Substitutions in an antibody against SpoVG

The target was the septation protein SpoVG from Heliobacterium: MKVTDVTIRKSFEDSDLEAIVSVTFNDYFVVHDIKIIKEQNNYYIEMPKHKRADGQLVNIASPTNPTVMQEITKAIIRAYQENAVSEDSMAKQD

The starting antibody Fv, numbered sequentially along each chain, was: VH: EVQLVQSGAEVKKPGASVKVSCKASGYTFTRFAMHWVRQAPGQGLEWMGRIIIGNGDTNYAQKFQGRVTMTRDTSISTAYMELSRLRSDDTAVYYCARGSITYWGQGTLVTVSS VL: QSVLTQPPSVSEAPRQRVTISCSGSSSNIGKWAVHWYQQLPGKAPKLLIYYNNLREAGVSDRFSGSKSGTSASLAISGLQSEDEADYYCAAIGKRGSSAVFGGGTKLTVL

Co-folded model of the target and the binder:
Amino acid sequence: MKVTDVTIRKSFEDSDLEAIVSVTFNDYFVVHDIKIIKEQNNYYIEMPKHKRADGQLVNIASPTNPTVMQEITKAIIRAYQENAVSEDSMAKQD
Amino acid sequence: EVQLVQSGAEVKKPGASVKVSCKASGYTFTRFAMHWVRQAPGQGLEWMGRIIIGNGDTNYAQKFQGRVTMTRDTSISTAYMELSRLRSDDTAVYYCARGSITYWGQGTLVTVSS
Amino acid sequence: QSVLTQPPSVSEAPRQRVTISCSGSSSNIGKWAVHWYQQLPGKAPKLLIYYNNLREAGVSDRFSGSKSGTSASLAISGLQSEDEADYYCAAIGKRGSSAVFGGGTKLTVL
């Protein structure tokens, strides 16, 4: 499973939540609402969640093993750091 | 594949200006910053500044403020760095580097001598 | 002078481990991502480590990076003669907004 595009939907200046992104896998499958979170000196991602009837939050989508999670995390953080523009900054300029 | 191809070597006299080009391919040019980094012979890497390609916004290192101008032409996917009032200590290899300085051009030697 | 401080040179025997330090401040390393570059003679710099500790594709796992407070470190294990190069740290502002470099460290493999 290969990250083939990362689109920054929103970015935040003074928050542990750095960005909300959409990630395309293998050019065919997109997962929306992946969050990039800064914690001390590290960045990690949060997969999108759904609130169940019992109030628990569960991932809507996630990798099935830690190696794949690590690989996509690296790719998403790399693409985030590389991109200079987010969709919310462009939309606000109109 | 990401490629950054810079213009050829230049020889300039003190007081002149030089404009180095960096042609980008293999990616969406307007989504990224372009940095310029120089290296004098036998010396370390020195950040000069960057331009946000999509909107043209610039950020220059204080040392170069007033002498450097960074521009781009999105129609030909090319970034430019112009350094004015050249002195002999501006002799260096000038590099362009994309994004968070992850892909580098091949470098352009600028020699300033009388 | 360079904004970030690195030792001018380090040396170590083959197959041993070396570390290269990079010292900055709260205004750079303390808040920005640290990248590491290798520069072979006559070549453009090459990215080794990005975002403090992530290895670039194709870079040997003998290279590792870390950051603590206002300092960062590059470690190279199992030293080989082809590791002889200049090594630079940089602190890179969020999404490429700004950058500062270390002065570079010449690695000699004895």
């Amino acid at each position: 499973m290969k990250v083939t595009d990362v689109t920054i939907r929103k970015s935040f200046e003074d928050s542990d939540l750095e960005a909300i992104v959409s990630v395309t896998f293998n050019d065919y499958f997109v997962v929306h609402d992946i969050k990039i979170i800064k914690e001390q000196n590290n960045y990690y991602i949060e997969m999108p969640k759904h609130k169940r009837a019992d109030g628990q939050l569960v991932n809507i989508a996630s990798p099935t093993n830690p190696t794949v999670m690590q690989e996509i995390t690296k790719a998403i953080i790399r693409a985030y750091q590389e991109n200079a523009v987010s969709e919310d900054s462009m939309a606000k300029q109109d | 594949e990401v490629q950054l191809v810079q213009s050829g070597a230049e020889v300039k006299k003190p007081g002149a200006s030089v404009k180095v080009s960096c042609k980008a391919s293999g990616y969406t040019f307007t989504r990224f910053a372009m940095h310029w980094v120089r290296q004098a012979p036998g010396q370390g890497l020195e950040w000069m500044g960057r331009i946000i390609i999509g909107n043209g916004d610039t950020n220059y290192a204080q040392k170069f403020q007033g002498r450097v101008t960074m521009t781009r032409d999105t129609s030909i996917s090319t970034a430019y760095m112009e350094l004015s009032r050249l002195r002999s200590d501006d002799t260096a290899v000038y590099y362009c580097a994309r994004g968070s300085i992850t892909y580098w051009g091949q470098g352009t030697l600028v020699t300033v001598s009388s | 002078q360079s904004v970030l401080t690195q030792p001018p040179s380090v040396s170590e025997a083959p197959r041993q481990r070396v570390t290269i330090s990079c010292s900055g401040s709260s205004s750079n390393i303390g808040k920005w991502a640290v990248h590491w570059y290798q520069q072979l003679p006559g070549k453009a710099p090459k990215l080794l480590i990005y975002y403090n500790n992530l290895r670039e594709a194709g870079v040997s796992d003998r290279f590792s990076g870390s950051k603590s407070g206002t300092s960062a470190s590059l470690a190279i294990s199992g030293l080989q003669s082809e590791d002889e190069a200049d090594y630079y740290c940089a602190a890179i502002g969020k999404r490429g907004s700004s950058a500062v470099f270390g002065g570079g460290t010449k690695l000699t493999v004895l």

Every structure and outcome here came from prediction, and no affinity was measured.

The first mutant, VH Ser100Lys, was predicted to strongly disfavor binding. The serine had lain against the target's Gln81, hydrogen bonding to its backbone and to Glu82. With lysine, no reliable pose emerged, perhaps because so long a side chain could not fit there.

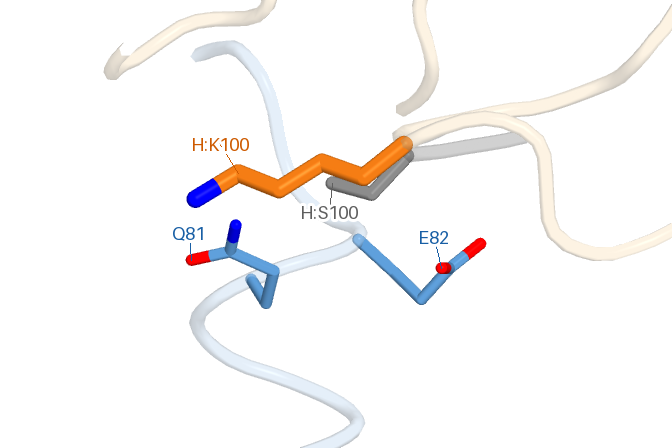
VH Ser100Lys is overlaid on the parent's pose, with the old side chain gray, the new one orange and the target's Gln81 and Glu82 blue. Throughout, dashed lines are the polar contacts of just the one model drawn; some don't hold up in repeat predictions, and the text doesn't count them.

Once VL Lys31Thr was introduced, the modelled interaction remained about the same. Both side chains only grazed the target's Lys38, so there was apparently little to gain or lose. The parent sequence stayed.

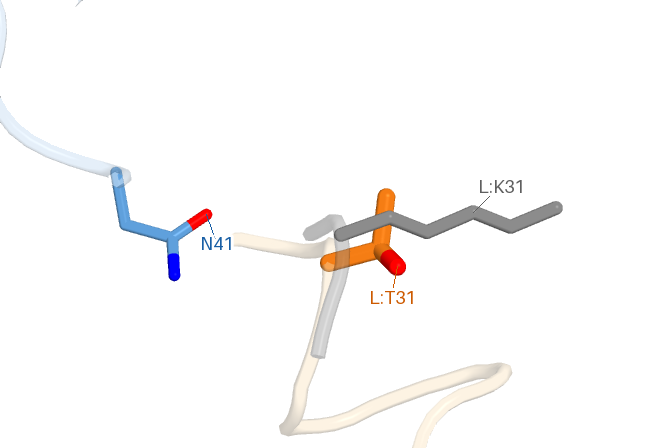
VL Lys31Thr is shown near the target's Asn41.

Scoring VH Arg98Ser with VL Tyr50Leu and Tyr51Phe suggested poorer binding. The two VL positions kept their packing, but phenylalanine lacked the hydroxyl that had bonded to the target's Gln81, and VH Ser98 lost the salt bridge to the target's Glu82. That charge pair was a plausible cause, though it was not tested alone.

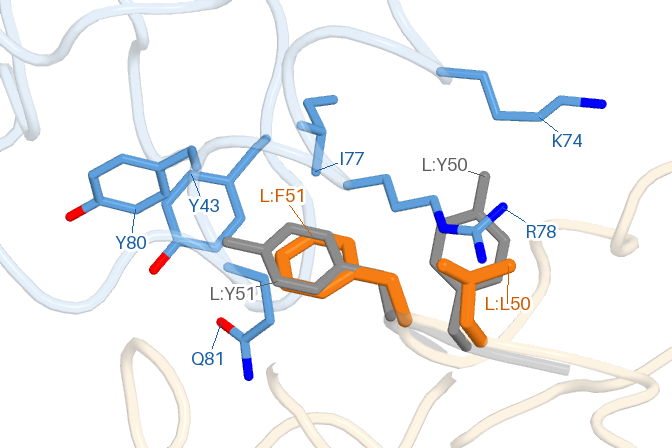
VL Tyr51Phe and Tyr50Leu are shown with the target's Tyr43, Ile77, Arg78 and Gln81.

VL Lys94Tyr left the predicted hold on the target looser. This CDR-L3 lysine had formed salt bridges with the target's Glu13 and Glu18 and a hydrogen bond to the Phe12 backbone. Tyrosine offered only a hydrogen bond to the target's Tyr80, suggesting that the acidic patch needed a positive partner.

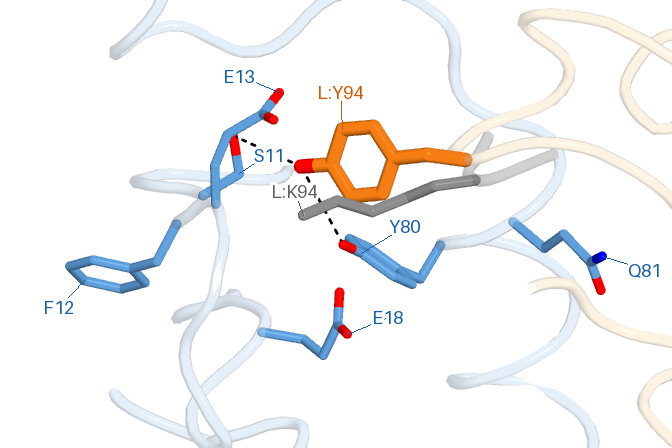
VL Lys94Tyr is shown with the target's Phe12, Glu13, Glu18 and Tyr80.

What VL Gly96Arg produced was much weaker predicted binding. The glycine had scarcely reached the target's Gln81, yet the mutant could not be placed with confidence. The loop may have needed glycine's small size or backbone freedom.

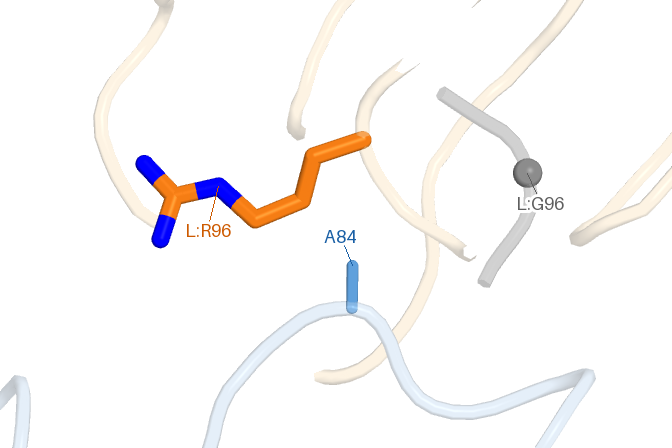
VL Gly96Arg is overlaid on the parent's pose near the target's Ala84.

Next came VL Tyr51Met, and computed affinity improved. Methionine kept this CDR-L2 position's packing against the target's Tyr43, Ile77 and Gln81, while giving up the hydrogen bond to Gln81. The contacts alone did not explain the gain, though a flexible, nonpolar side chain may have fitted better than a rigid ring. This mutant became the parent sequence.

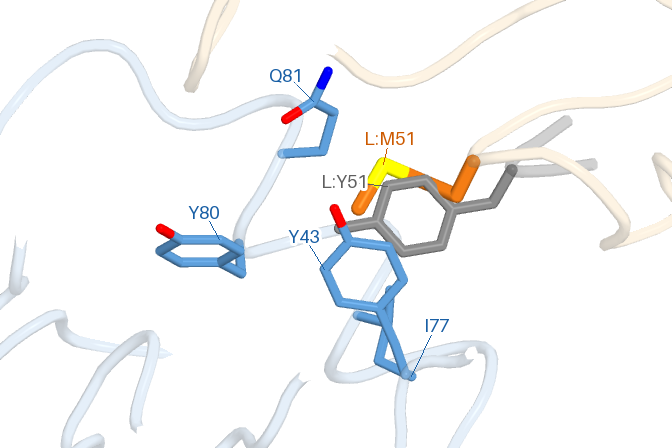
VL Tyr51Met is shown with the target's Tyr43, Ile77, Tyr80 and Gln81.

VH Ser100Arg was predicted to disfavor binding. Arginine still rested against the target's Gln81 but lost the hydrogen bond to Glu82, and VH Arg31 lost its backbone bond to the target's Ala84. As with lysine, a long cation seemed ill suited here, despite the nearby glutamate.

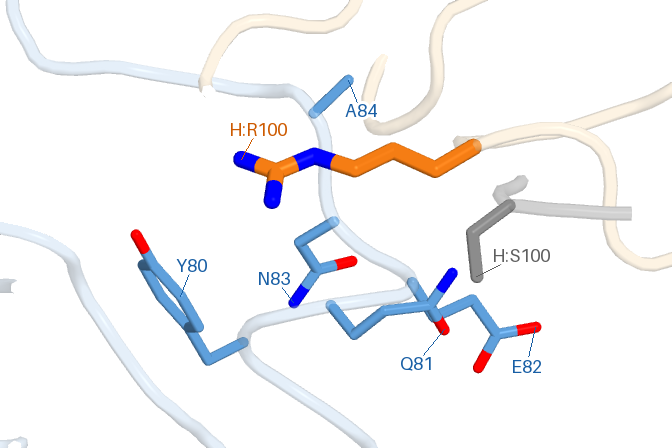
VH Ser100Arg is shown with the target's Tyr80 through Ala84.

With VH Phe32Tyr, VL Met51Tyr and VL Lys94Arg introduced together, the modelled interaction weakened. VH Tyr32 added contact with the target's Asn83, and VL Arg94 kept both salt bridges while adding a hydrogen bond to the target's Tyr80. Those additions did not account for a decline. Undoing the earlier methionine substitution was the likeliest explanation.

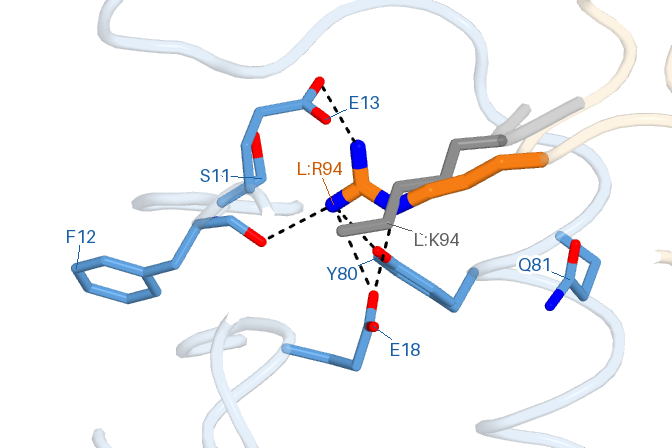
VL Lys94Arg is shown with the target's Phe12, Glu13, Glu18 and Tyr80.

Scoring VH Tyr103Phe with VL Leu47Arg and Arg95Asn suggested better binding. VH position 103 stayed marginal. In the framework, VL Leu47 had hardly reached the target, whereas arginine bonded to the target's Gln81 and formed a salt bridge with Glu82, despite approaching the like-charged Arg78. VL Asn95 gave up contact with the target's Gln81 but bonded to Tyr80 and the Asn83 backbone. Either set of polar contacts could have helped, and all three substitutions entered the parent sequence.

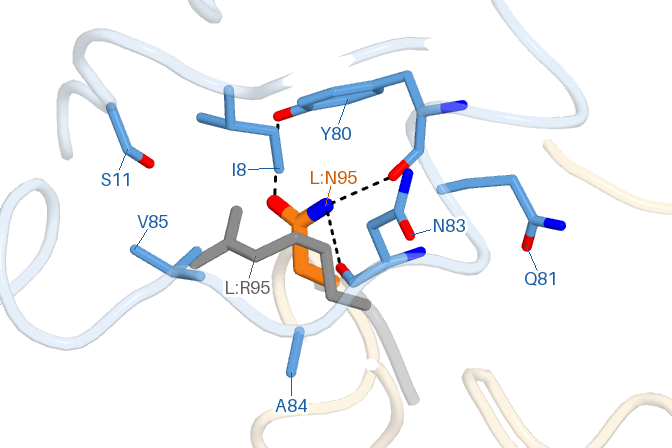
VL Arg95Asn is shown with the target's Tyr80, Gln81, Asn83 and Val85.

VH Ser100Leu and Thr102Tyr, together with VL Asn52His, loosened the predicted hold. Each removed a hydrogen bond to the target: VH Ser100's to the Gln81 backbone, VH Thr102's to Glu82 and VL Asn52's to the Asn41 backbone. The bulkier replacements apparently offered too little in return, though their separate effects were unknown.

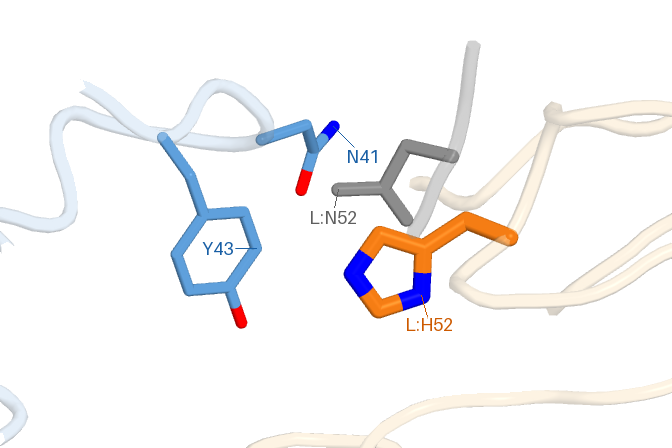
VL Asn52His is shown with the target's Asn41 and Tyr43.

The pairing of VH Ser100Asn and VL Asn95Arg produced tighter predicted binding. VH Asn100 bonded to the target's backbone at both Gln81 and Asn83, as a compact amide is well equipped to do. The restored VL Arg95 lay across the target's Ile8, Tyr80, Ala84 and Val85 and bonded to Tyr80. VL Arg47 lost its salt bridge, but the pair came out ahead and was carried into the parent sequence.

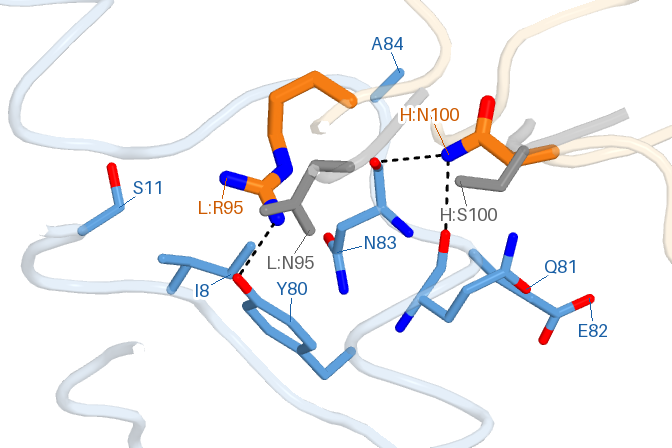
VL Asn95Arg and VH Ser100Asn are shown with the target's Ile8 and Tyr80 through Ala84.

Then came VH Arg31Lys and Asn100Tyr with VL Arg95Met, and computed affinity fell sharply. VH Lys31 preserved the salt bridge to the target's Asp5. However, VH Tyr100 merely leaned on the target's Gln81, VL Met95 no longer reached the target's Ile8 or Tyr80, and VH Thr102 let go of the target's Glu82. The lost hydrogen bonds probably contributed.

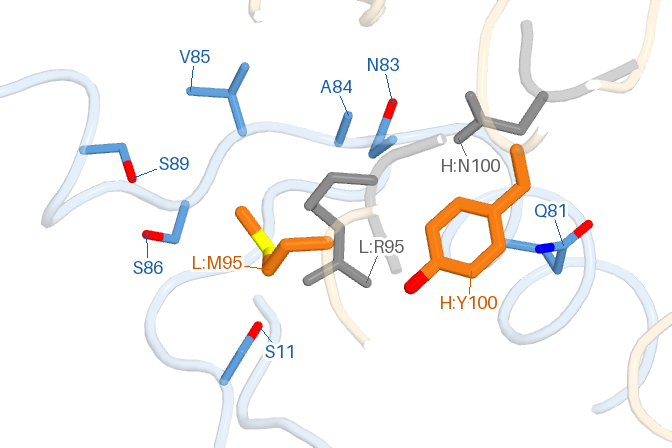
VL Arg95Met and VH Asn100Tyr are shown with the target's Gln81 and Asn83 through Ser86.

VH Ile52Trp and Asn100Leu, combined with VL Met51Phe, were predicted to strongly disfavor binding. The pose shifted. VH Trp52 kept contact with the target's Ala84 but lost Val85, and VH Leu100 made none of asparagine's hydrogen bonds. VL Phe51 touched the same residues as methionine had. Added bulk and lost polarity may both have mattered.

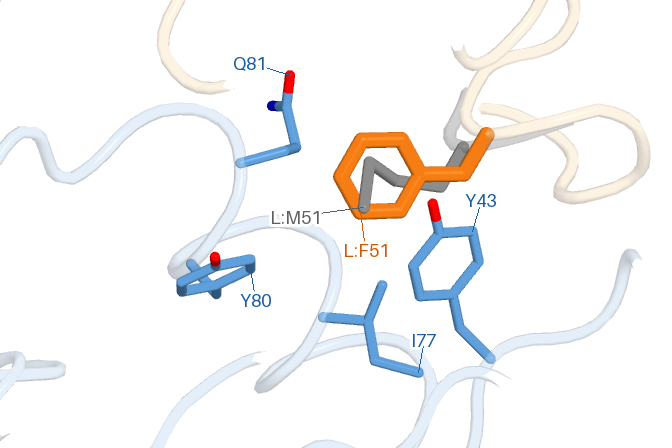
VL Met51Phe is shown with the target's Tyr43, Ile77, Tyr80 and Gln81.

Once VL Lys94Asn and Arg95Glu were introduced, the modelled interaction weakened greatly. VL Asn94 lost the salt bridges to the target's Glu13 and Glu18, while VL Glu95 traded its packing for hydrogen bonds to the target's Ser11, Ser86 and Ser89. VH Asn100 also lost bonds to the target's backbone. Turning this loop from positive to negative beside an acidic patch was probably costly.

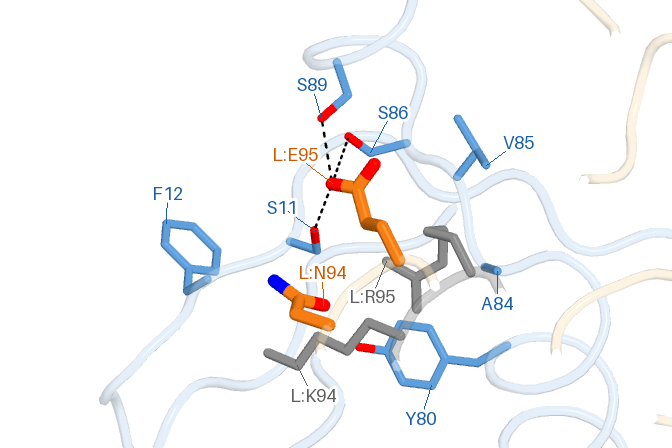
VL Arg95Glu and Lys94Asn are shown with the target's Ser11, Phe12, Ser86 and Ser89.

Scoring VH Arg98Gly and Gly99Asp with VL Asn53Asp suggested far poorer binding, and no dependable pose was found. The mutant removed the arginine paired with the target's Glu82 and put an acid beside that glutamate, which might have turned attraction into repulsion. It also replaced the VL asparagine that had bonded to the target's Asn42.

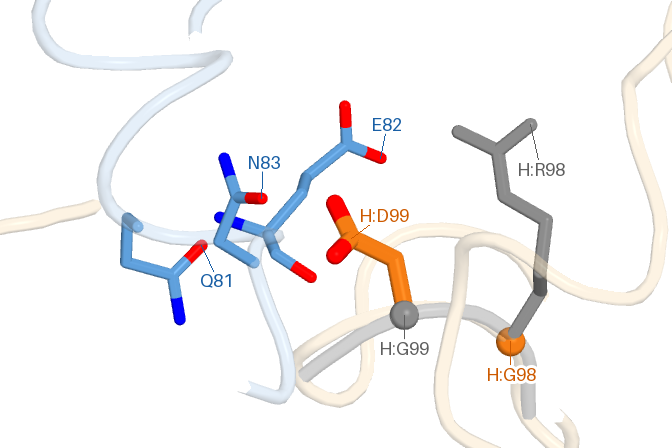
VH Gly99Asp and Arg98Gly are overlaid on the parent's pose near the target's Gln81, Glu82 and Asn83.

VH Ile52Thr with VL Arg47Tyr left the predicted hold looser. VL Tyr47 kept the hydrogen bond to the target's Gln81 and replaced a like-charge encounter with Arg78 by packing. But the smaller, polar VH Thr52 lost the target's Ala84 and Val85, and the CDR-L3 contacts with the target's Glu13 and Tyr80 slipped. Those losses seemed to outweigh any relief.

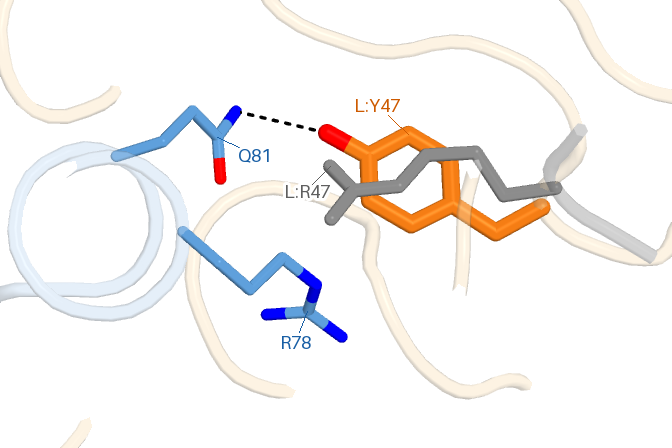
VL Arg47Tyr is shown with the target's Arg78 and Gln81.

What VH Asn100Pro and VL Arg95Lys produced was much weaker predicted binding. Proline, which has no hydrogen bond donor, only rested against the target's Gln81 and Glu82. Lysine kept the charge but touched just the target's Ala84, suggesting that charge alone could not stand in for arginine.

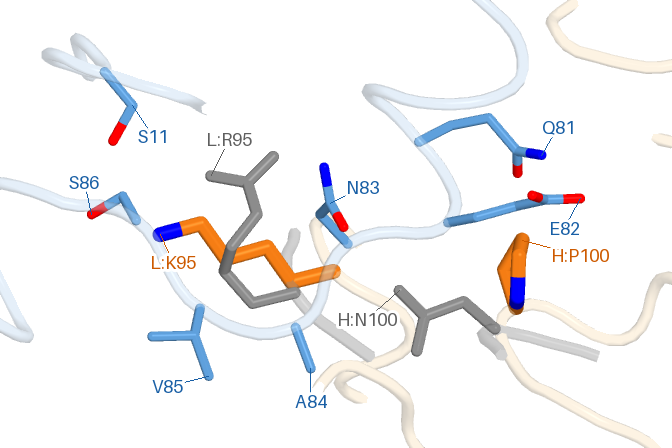
VL Arg95Lys and VH Asn100Pro are shown with the target's Gln81, Glu82, Ala84 and Val85.

The best design overall carried VH Ser100Asn and Tyr103Phe with VL Leu47Arg and Tyr51Met. It was predicted to bind far better than the starting antibody, with a confidently modelled interface.

Its sequence was: VH: EVQLVQSGAEVKKPGASVKVSCKASGYTFTRFAMHWVRQAPGQGLEWMGRIIIGNGDTNYAQKFQGRVTMTRDTSISTAYMELSRLRSDDTAVYYCARGNITFWGQGTLVTVSS VL: QSVLTQPPSVSEAPRQRVTISCSGSSSNIGKWAVHWYQQLPGKAPKRLIYMNNLREAGVSDRFSGSKSGTSASLAISGLQSEDEADYYCAAIGKRGSSAVFGGGTKLTVL

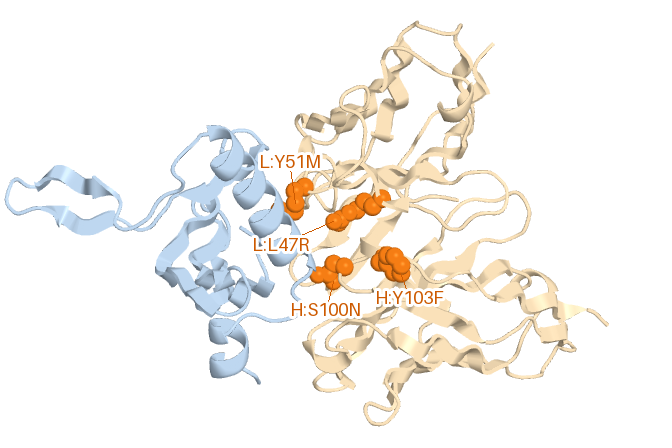
The final complex is shown with the target pale blue, the binder pale orange and the side chains that differ from the start as orange spheres.

Taken together, the predictions favored a binder gripping the target's helix from Lys74 to Glu82 and the loop after it. They favored a compact hydrogen-bonding side chain at VH 100, with asparagine in the best design, and a flexible, nonpolar methionine at VL 51 against the target's Tyr43, Ile77, Tyr80 and Gln81. Positive charges met the target's acids: VL Lys94 at Glu13 and Glu18, VH Arg98 at Glu82 and VH Arg31 at Asp5. VL Arg95 and VH Ile52 covered the target's Ala84 and Val85, while VH Thr102 and VL Arg47 bonded to its Glu82 and Gln81, respectively. Much of this rested on combined substitutions. The clearest things to avoid, going by single substitutions, were long cations at VH 100, arginine in place of VL Gly96 and loss of the charge at VL 94. The combined mutants also argued against nonpolar or aromatic residues at VH 100 and against new acids near the target's glutamates.